The chemical problem at this site was to cover exposed hydrocarbon on a largely helical surface while satisfying the polar and charged groups around it. The target was a DUF559 domain-containing protein from Actinomycetes, and the binder was a nanobody. Every structure and effect described here came from computational prediction rather than measurement.

Target sequence: MALENEKYVLDLCDEVLGQPARRQHRFDGLLGDPSPKTGRQVKLPVDAYWPDLKLIVEFYERQHSESVKHFDKPDVMTVSGVHRGIQRAIYDQRRFDYAKEHGLTVIAIEMKEFTVVKKKIVPNDTSDIKIVKKHLAAFLK

Starting nanobody: QVQLVESGGGLVQAGGSLRLSCAASGSIFSINVVGWYRQAPGKQRELVAAIDGDDDKYYADSVKGRFTLSRDNAKNTVYLQMNSLKPEDTAVYYCNVLGRGGYWGQGTQVTVSS

This is the structural model for those sequences.
Amino acid sequence: MALENEKYVLDLCDEVLGQPARRQHRFDGLLGDPSPKTGRQVKLPVDAYWPDLKLIVEFYERQHSESVKHFDKPDVMTVSGVHRGIQRAIYDQRRFDYAKEHGLTVIAIEMKEFTVVKKKIVPNDTSDIKIVKKHLAAFLK
Amino acid sequence: QVQLVESGGGLVQAGGSLRLSCAASGSIFSINVVGWYRQAPGKQRELVAAIDGDDDKYYADSVKGRFTLSRDNAKNTVYLQMNSLKPEDTAVYYCNVLGRGGYWGQGTQVTVSS
Repeated sequence: MALENEKYVLDLCDEVLGQPARRQHRFDGLLGDPSPKTGRQVKLPVDAYWPDLKLIVEFYERQHSESVKHFDKPDVMTVSGVHRGIQRAIYDQRRFDYAKEHGLTVIAIEMKEFTVVKKKIVPNDTSDIKIVKKHLAAFLK
Repeated sequence: QVQLVESGGGLVQAGGSLRLSCAASGSIFSINVVGWYRQAPGKQRELVAAIDGDDDKYYADSVKGRFTLSRDNAKNTVYLQMNSLKPEDTAVYYCNVLGRGGYWGQGTQVTVSS
């Protein structure tokens, strides 16, 4: 996982919005599926949360290189026997559903919207700020 | 603009079968996860089944063994084959691309009579 790309984009969001997010925030009612072994559910994090704005921003990275099946380590343990990529998509949708239920907005910003070389965003302040401002337009004063 | 349209709902007796279709206006299924949700009156919308571009599949426990997903890329369509239907399966069924927001179509009504 390329945390540098996420941090870069979310730092731009903080700058454009003029206030810092709560990063990796967990809501009490936003849960992953129960563990098949323990029955325990964990809270799902969102990448960035601005409480005063009722805004969540998620950074979507095309990381499905792990969609290559691990035949040497087959694992049917994912909740409901779900492949990792499907589980991620289910959780991504669950974040949107939770936000709608609680008067929050989710904006997803995708890494492919930026200039990417070797899985790393090449910073370009002028164009990158425009991308972020376009997504966040409803929240700018 | 890619749109998803649900069809294939109807009235069926318990134990019967229906096949739902989720048709896209463009070629989106090879890179997206498509899910079927259902919502009965007075209940929350729940995920029933999902399929990715590699034909990996998810089924909710309540439908495992009875519902089967398939995809026809040439027709830009995902199918949900529903067998051994129960009155508890009565709901409006929706398809959507998971993780792209809360936009939901009209859905297709499935009614299972006892």

Numbering runs sequentially along each chain, not by an antibody scheme. All mutations were in the binder, whose starting sequence was the first working design. Its CDR2 loop lay against target Val82, His83 and Ile86, while CDR3 met target Tyr60, Ala89, Ile90 and Gln93.

## Round 1: positions 58 and 99

The first mutations were Tyr58→Ala + Gly99→Leu. Tyr58, in CDR2, had rested on target Val82 and Ile90, while the backbone of Gly99, in CDR3, hydrogen-bonded to target Tyr60 and Gln93. With both applied, predicted binding fell sharply, and no reliable pose emerged. A backbone held so close may leave no room for a side chain, though losing the aromatic ring could also have hurt.

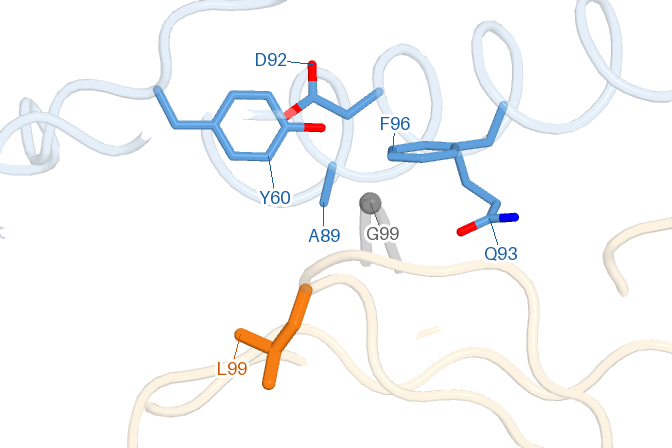
Gly99→Leu is overlaid on the earlier pose near target Tyr60 and Gln93, with the old side chain gray, the new one orange and target residues blue. The close-ups each come from a single predicted structure, whose polar contacts are dashed; the discussion ignores those that don't recur across predictions.

## Round 2: positions 97 and 99

Val97→Leu + Gly99→Asp changed a CDR3 residue that grazed target Gln93, along with the same hydrogen-bonding glycine. Modelled affinity decreased steeply relative to the working design, and the binder could not be placed with confidence. Two chemically different replacements had now fared alike at position 99, suggesting a lack of space.

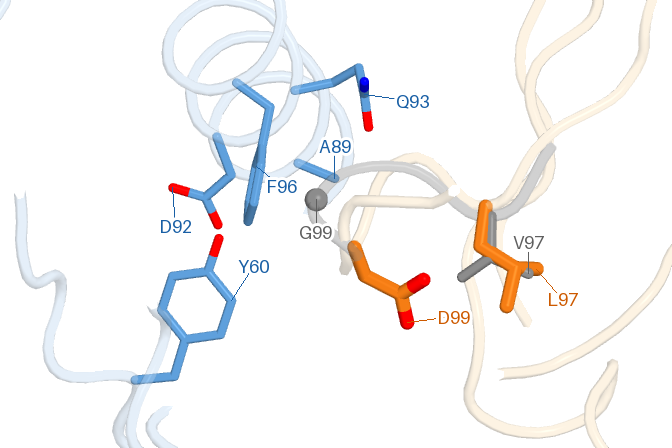
Gly99→Asp + Val97→Leu is overlaid on the earlier pose near target Tyr60, Asp92 and Gln93.

## Round 3: positions 56 and 57

Next came Asp56→Glu + Lys57→Thr in CDR2. Asp56 had formed a salt bridge with target Lys69 and leaned on target His83; Lys57 only brushed target Ile86. Computationally, the variant bound comparably to the working design and was not kept. Glu56 still met His83 but lost the bridge and approached the like charge of target Asp75, while Thr57 stayed peripheral. The bridge apparently contributed little.

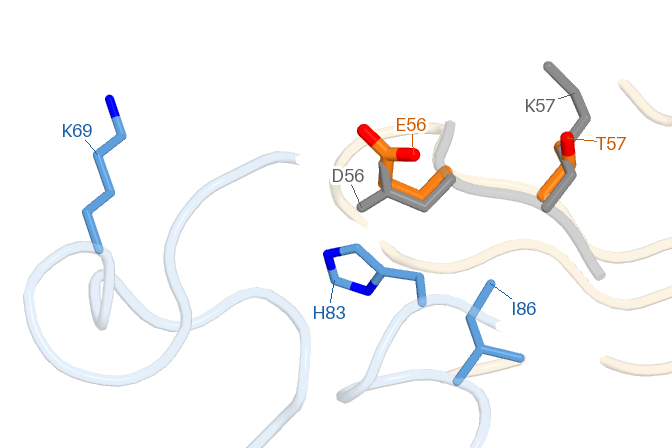
Asp56→Glu + Lys57→Thr is shown with target Lys69, His83 and Ile86.

## Round 4: positions 58 and 98

Tyr58→Trp + Leu98→Ile altered the ring over target Val82 and Ile90 and the CDR3 leucine nestled against target Ala89, Ile90 and Gln93. Binding was predicted to be greatly reduced, with no dependable pose. Isoleucine is as hydrophobic as leucine but branches nearer the backbone, so shape may have mattered, as may tryptophan's bulk.

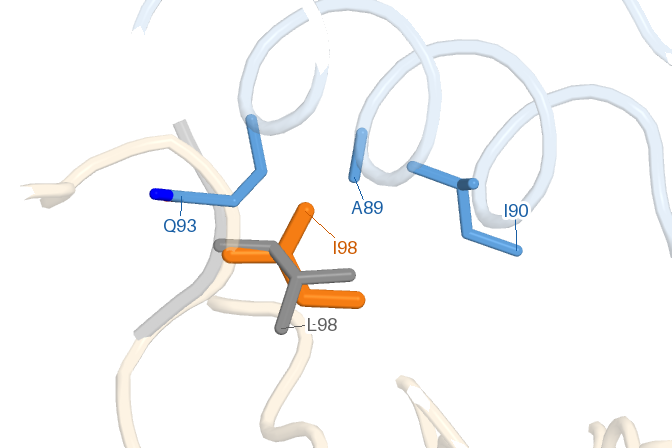
Leu98→Ile is overlaid on the earlier pose beside target Ala89, Ile90 and Gln93.

## Round 5: positions 31 and 58

In Ile31→Glu + Tyr58→Gln, a CDR1 residue that skimmed target Arg62 changed together with the tyrosine on target Val82 and Ile90. Computed affinity increased, and this became the working design.

Glu31 formed a salt bridge with target Lys112, and Gln58 lay against target Val82 and Ile86. Binder Trp104 gained contact with target Gln93, although binder Gly101 lost its backbone hydrogen bond there. Turning a marginal hydrophobic residue into a charge partner plausibly helped, but the two mutations' shares could not be separated.

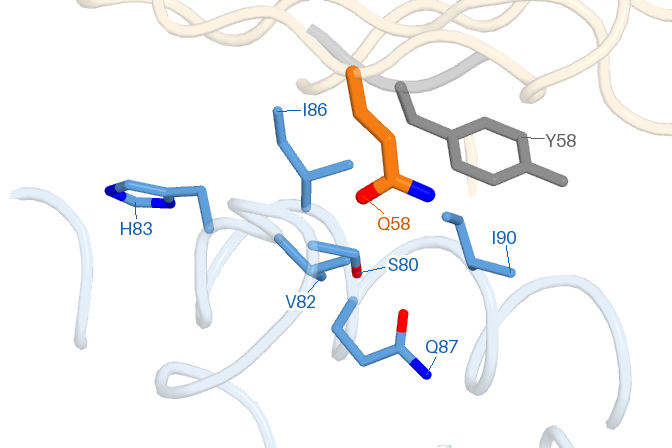
Tyr58→Gln is shown with target Val82, Ile86 and Ile90.

## Round 6: positions 52 and 58

Asp52→Ser + Gln58→Tyr replaced a CDR2 aspartate touching target His64 and Ile86 and the glutamine on target Val82 and Ile86. In the model, this binder did about as well as the working design, which was retained. Ser52 kept only Ile86, Tyr58 matched glutamine's partners, and binder Trp104 left target Gln93. Tyrosine's easy return hinted that Glu31 had mattered more in round 5.

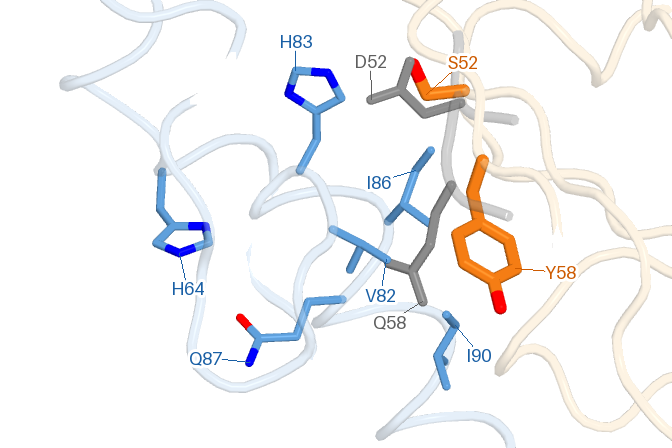
Gln58→Tyr + Asp52→Ser is shown with target His64, Val82 and Ile86.

## Round 7: positions 31 and 98

Glu31→Asp + Leu98→His shortened the acid paired with target Lys112 and replaced the leucine on target Ala89, Ile90 and Gln93. With these applied, predicted binding dropped heavily, and the pose became uncertain. A polar ring probably suited leucine's largely nonpolar seat poorly, and aspartate may have fallen short of the lysine.

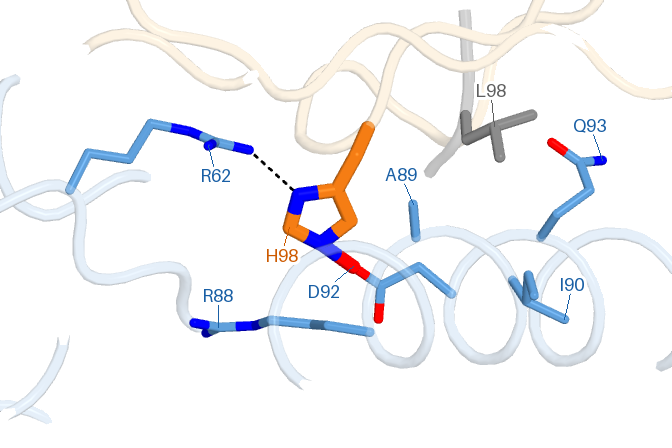
Leu98→His is shown with target Ala89, Ile90 and Gln93.

## Round 8: positions 52 and 97

Asp52→Gln + Val97→Tyr enlarged the residue on target His64 and Ile86 and the one at the edge of target Gln93. Expected affinity decreased against the working design. Gln52 retained Ile86 and Tyr97 gained nothing, while the binder shifted and its Asp56 lost both packing and a hydrogen bond with target His83. Added bulk at either position may have displaced CDR2.

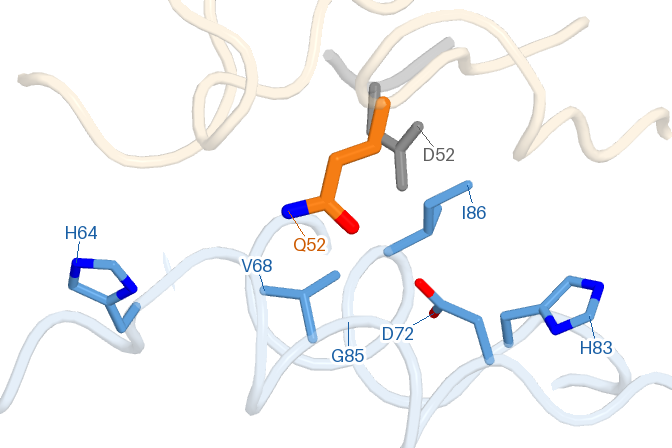
Asp52→Gln is shown with target His64, His83 and Ile86.

## Round 9: positions 52 and 98

Asp52→Phe + Leu98→Tyr put rings where aspartate had met target His64 and Ile86, and leucine target Ala89, Ile90 and Gln93. Computationally, the variant bound far less favorably than the working design and found no convincing pose. Either ring could have been too large. Together, the isoleucine, histidine and tyrosine variants suggested that position 98 needed leucine's particular shape.

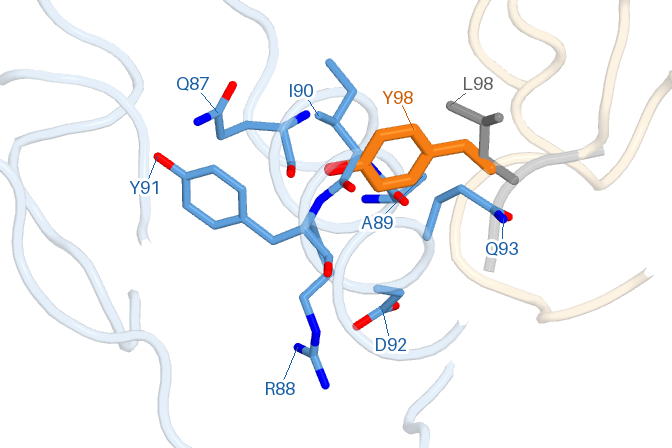
Leu98→Tyr is overlaid on the earlier pose beside target Ala89, Ile90 and Gln93.

## Round 10: positions 31 and 50

Glu31→Arg + Ala50→Gly reversed the charge facing target Lys112 and removed a CDR2 methyl group that grazed target Ile86. Binding was predicted to weaken. Arg31 made a backbone hydrogen bond with target Ser65 in place of the salt bridge, and Gly50 remained marginal. Binder Gln58 gained contact with target His83, but binder Asp56 lost its hydrogen bond there. Giving up the charge pair was a likely cost.

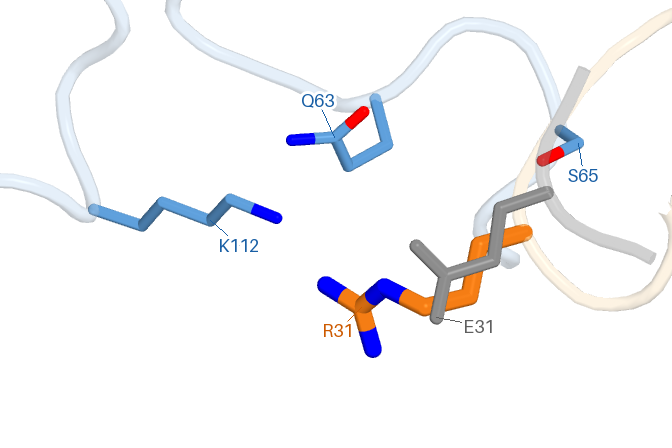
Glu31→Arg is shown with target Gln63, Ser65 and Lys112.

## Round 11: positions 58 and 100

Gln58→Tyr + Arg100→Pro changed the glutamine on target Val82 and Ile86 and a CDR3 arginine salt-bridged to target Glu110. Modelled affinity fell far below that of the working design, leaving no trustworthy pose. Since Tyr58 had been tolerated in round 6, proline was the likelier cause. It removes both the positive charge and a backbone NH, and constrains the loop beside Gly99.

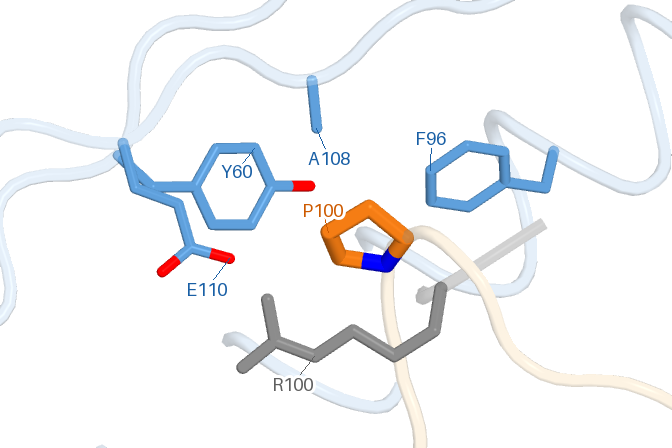
Arg100→Pro is shown with target Tyr60, Phe96 and Glu110.

## Round 12: positions 54 and 58

Asp54→Gln + Gln58→Leu involved a CDR2 residue only just reaching target His64 and, again, the contact with target Val82 and Ile86. Computed binding was comparable to the working design's, so neither mutation was adopted. Gln54 brushed target Ser67, Leu58 settled on target His83 and Ile86, and binder Trp104 reached target Asp97. Position 58 seemed to accept quite different chemistries.

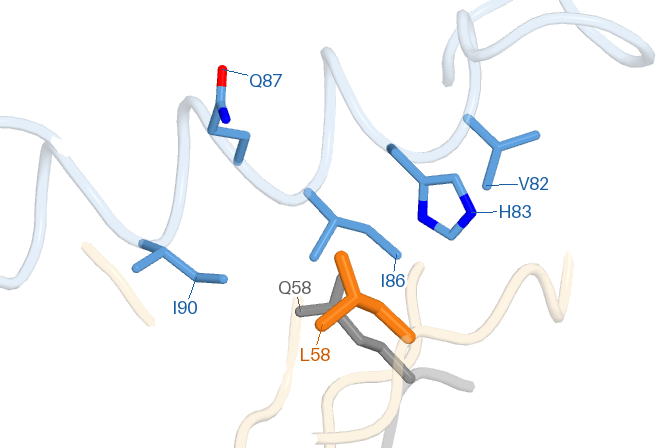
Gln58→Leu is shown with target Val82, His83 and Ile86.

## Round 13: positions 52 and 102

Asp52→Asn + Gly102→Pro neutralized the aspartate on target His64 and Ile86 and replaced a CDR3 glycine that had no consistent target contact. With both applied, predicted binding was greatly enhanced, and the variant became the working design.

Asn52 stayed on Ile86, while Pro102 packed against target Phe96 and Lys100. Binder Gly101 regained its backbone hydrogen bond to target Gln93, and binder Trp104 met target Asp97. Proline probably supplied nonpolar surface and steadied the loop, while a neutral amide may sit more comfortably than a charge against isoleucine. Neither was tested alone.

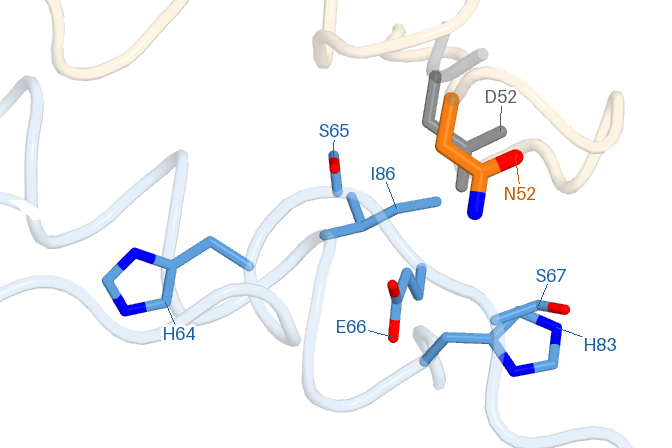
Asp52→Asn is shown with target His64, His83 and Ile86.

## Round 14: positions 99 and 102

Gly99→Tyr + Pro102→Thr replaced the glycine bonded to target Tyr60 and Gln93 and the proline on target Phe96 and Lys100. Predicted affinity decreased drastically from the new working design, and no credible pose remained. This fitted crowding at position 99, though the loss of proline may have contributed.

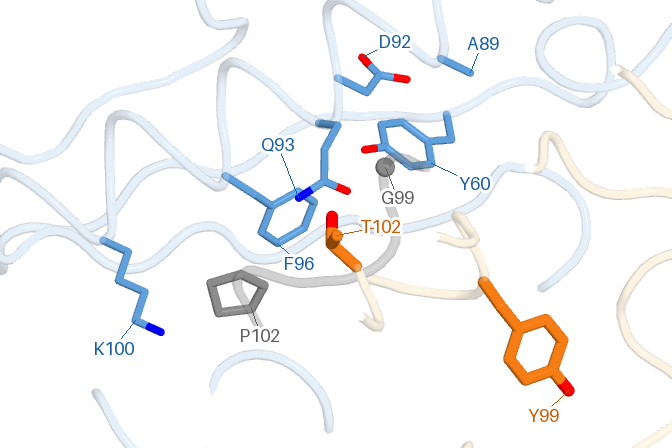
Gly99→Tyr + Pro102→Thr is overlaid on the earlier pose near target Tyr60, Gln93, Phe96 and Lys100.

## Round 15: positions 58 and 102

Gln58→Gly + Pro102→Gly stripped away side chains resting on target Val82 and on target Phe96 and Lys100, respectively. In the computation, this binder compared very unfavorably with the working design.

Gly58 scarcely reached Val82, and Gly102 made no lasting contact. The pose moved, binder Glu31 paired with target Arg62, and the Gly101 and Trp104 contacts gained in round 13 disappeared. Their loss despite Asn52 supported an organizing role for proline, although Gly58 clouded the comparison.

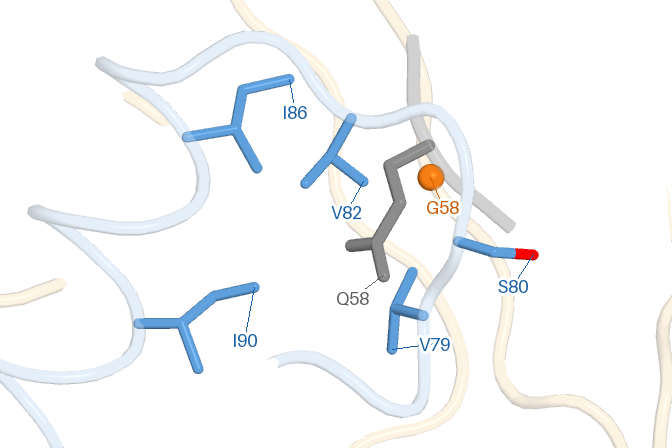
Gln58→Gly is shown with target Val82, Ile86 and Ile90.

## Round 16: positions 54 and 96

Asp54→Arg + Asn96→Ser changed two fringe residues, one in CDR2 near target Lys69 and one in CDR3 near target Gln93. Binding was predicted to be reduced, and the working design stood. Arg54 packed against and hydrogen-bonded to target Ser65, Ser96 stayed marginal, and binder Trp104 lost its packing on target Asp97. A positive charge near Lys69 may have been unwelcome, but the contacts gave no clear explanation.

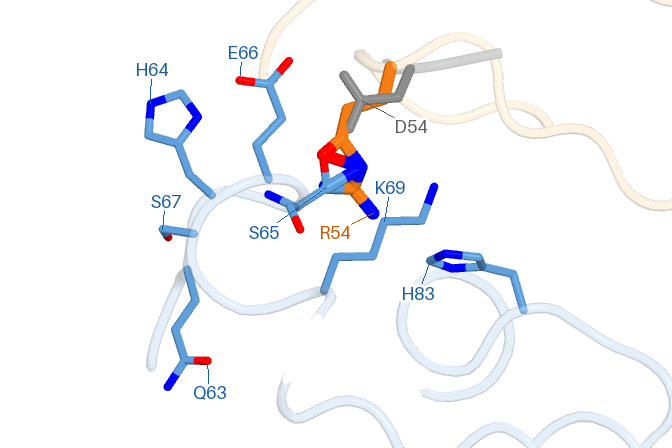
Asp54→Arg is shown with target His64, Ser65 and Lys69.

## What this target wants

The best design came from round 13 and carried Ile31→Glu + Asp52→Asn + Tyr58→Gln + Gly102→Pro. It had a confidently modelled interface and was predicted to bind far better than the start.

Final nanobody: QVQLVESGGGLVQAGGSLRLSCAASGSIFSENVVGWYRQAPGKQRELVAAINGDDDKQYADSVKGRFTLSRDNAKNTVYLQMNSLKPEDTAVYYCNVLGRGPYWGQGTQVTVSS

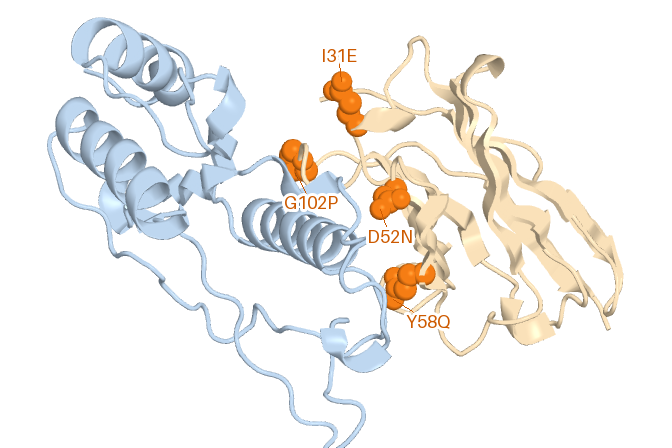
The whole final complex is shown with the target pale blue, the binder pale orange and the side chains that differ from the start as orange spheres.

Because mutations came in pairs, single-position preferences remained inferences. Above all, the predictions favored a closely fitted CDR3: Leu98 on target Ala89, Ile90 and Gln93, Gly99 bonding through its backbone to target Tyr60 and Gln93, Arg100 paired with target Glu110, and Pro102 on target Phe96 and Lys100. Binder Gly101 and Trp104 added contacts around target Gln93 and Asp97.

Binder Val33 and Leu47, never varied, covered the hydrophobic patch of target Ile86, Ala89 and Ile90. Beside them, the predictions favored a compact polar residue at 52 and accepted glutamine, leucine or tyrosine at 58. Glutamate was preferred at 31, although its bridge to target Lys112 was not among the final design's main contacts.

The predictions argued against any side chain at 99, replacing Leu98, proline at 100, bulk at 52, arginine at 31 or 54, and stripping positions 58 and 102 down to glycine.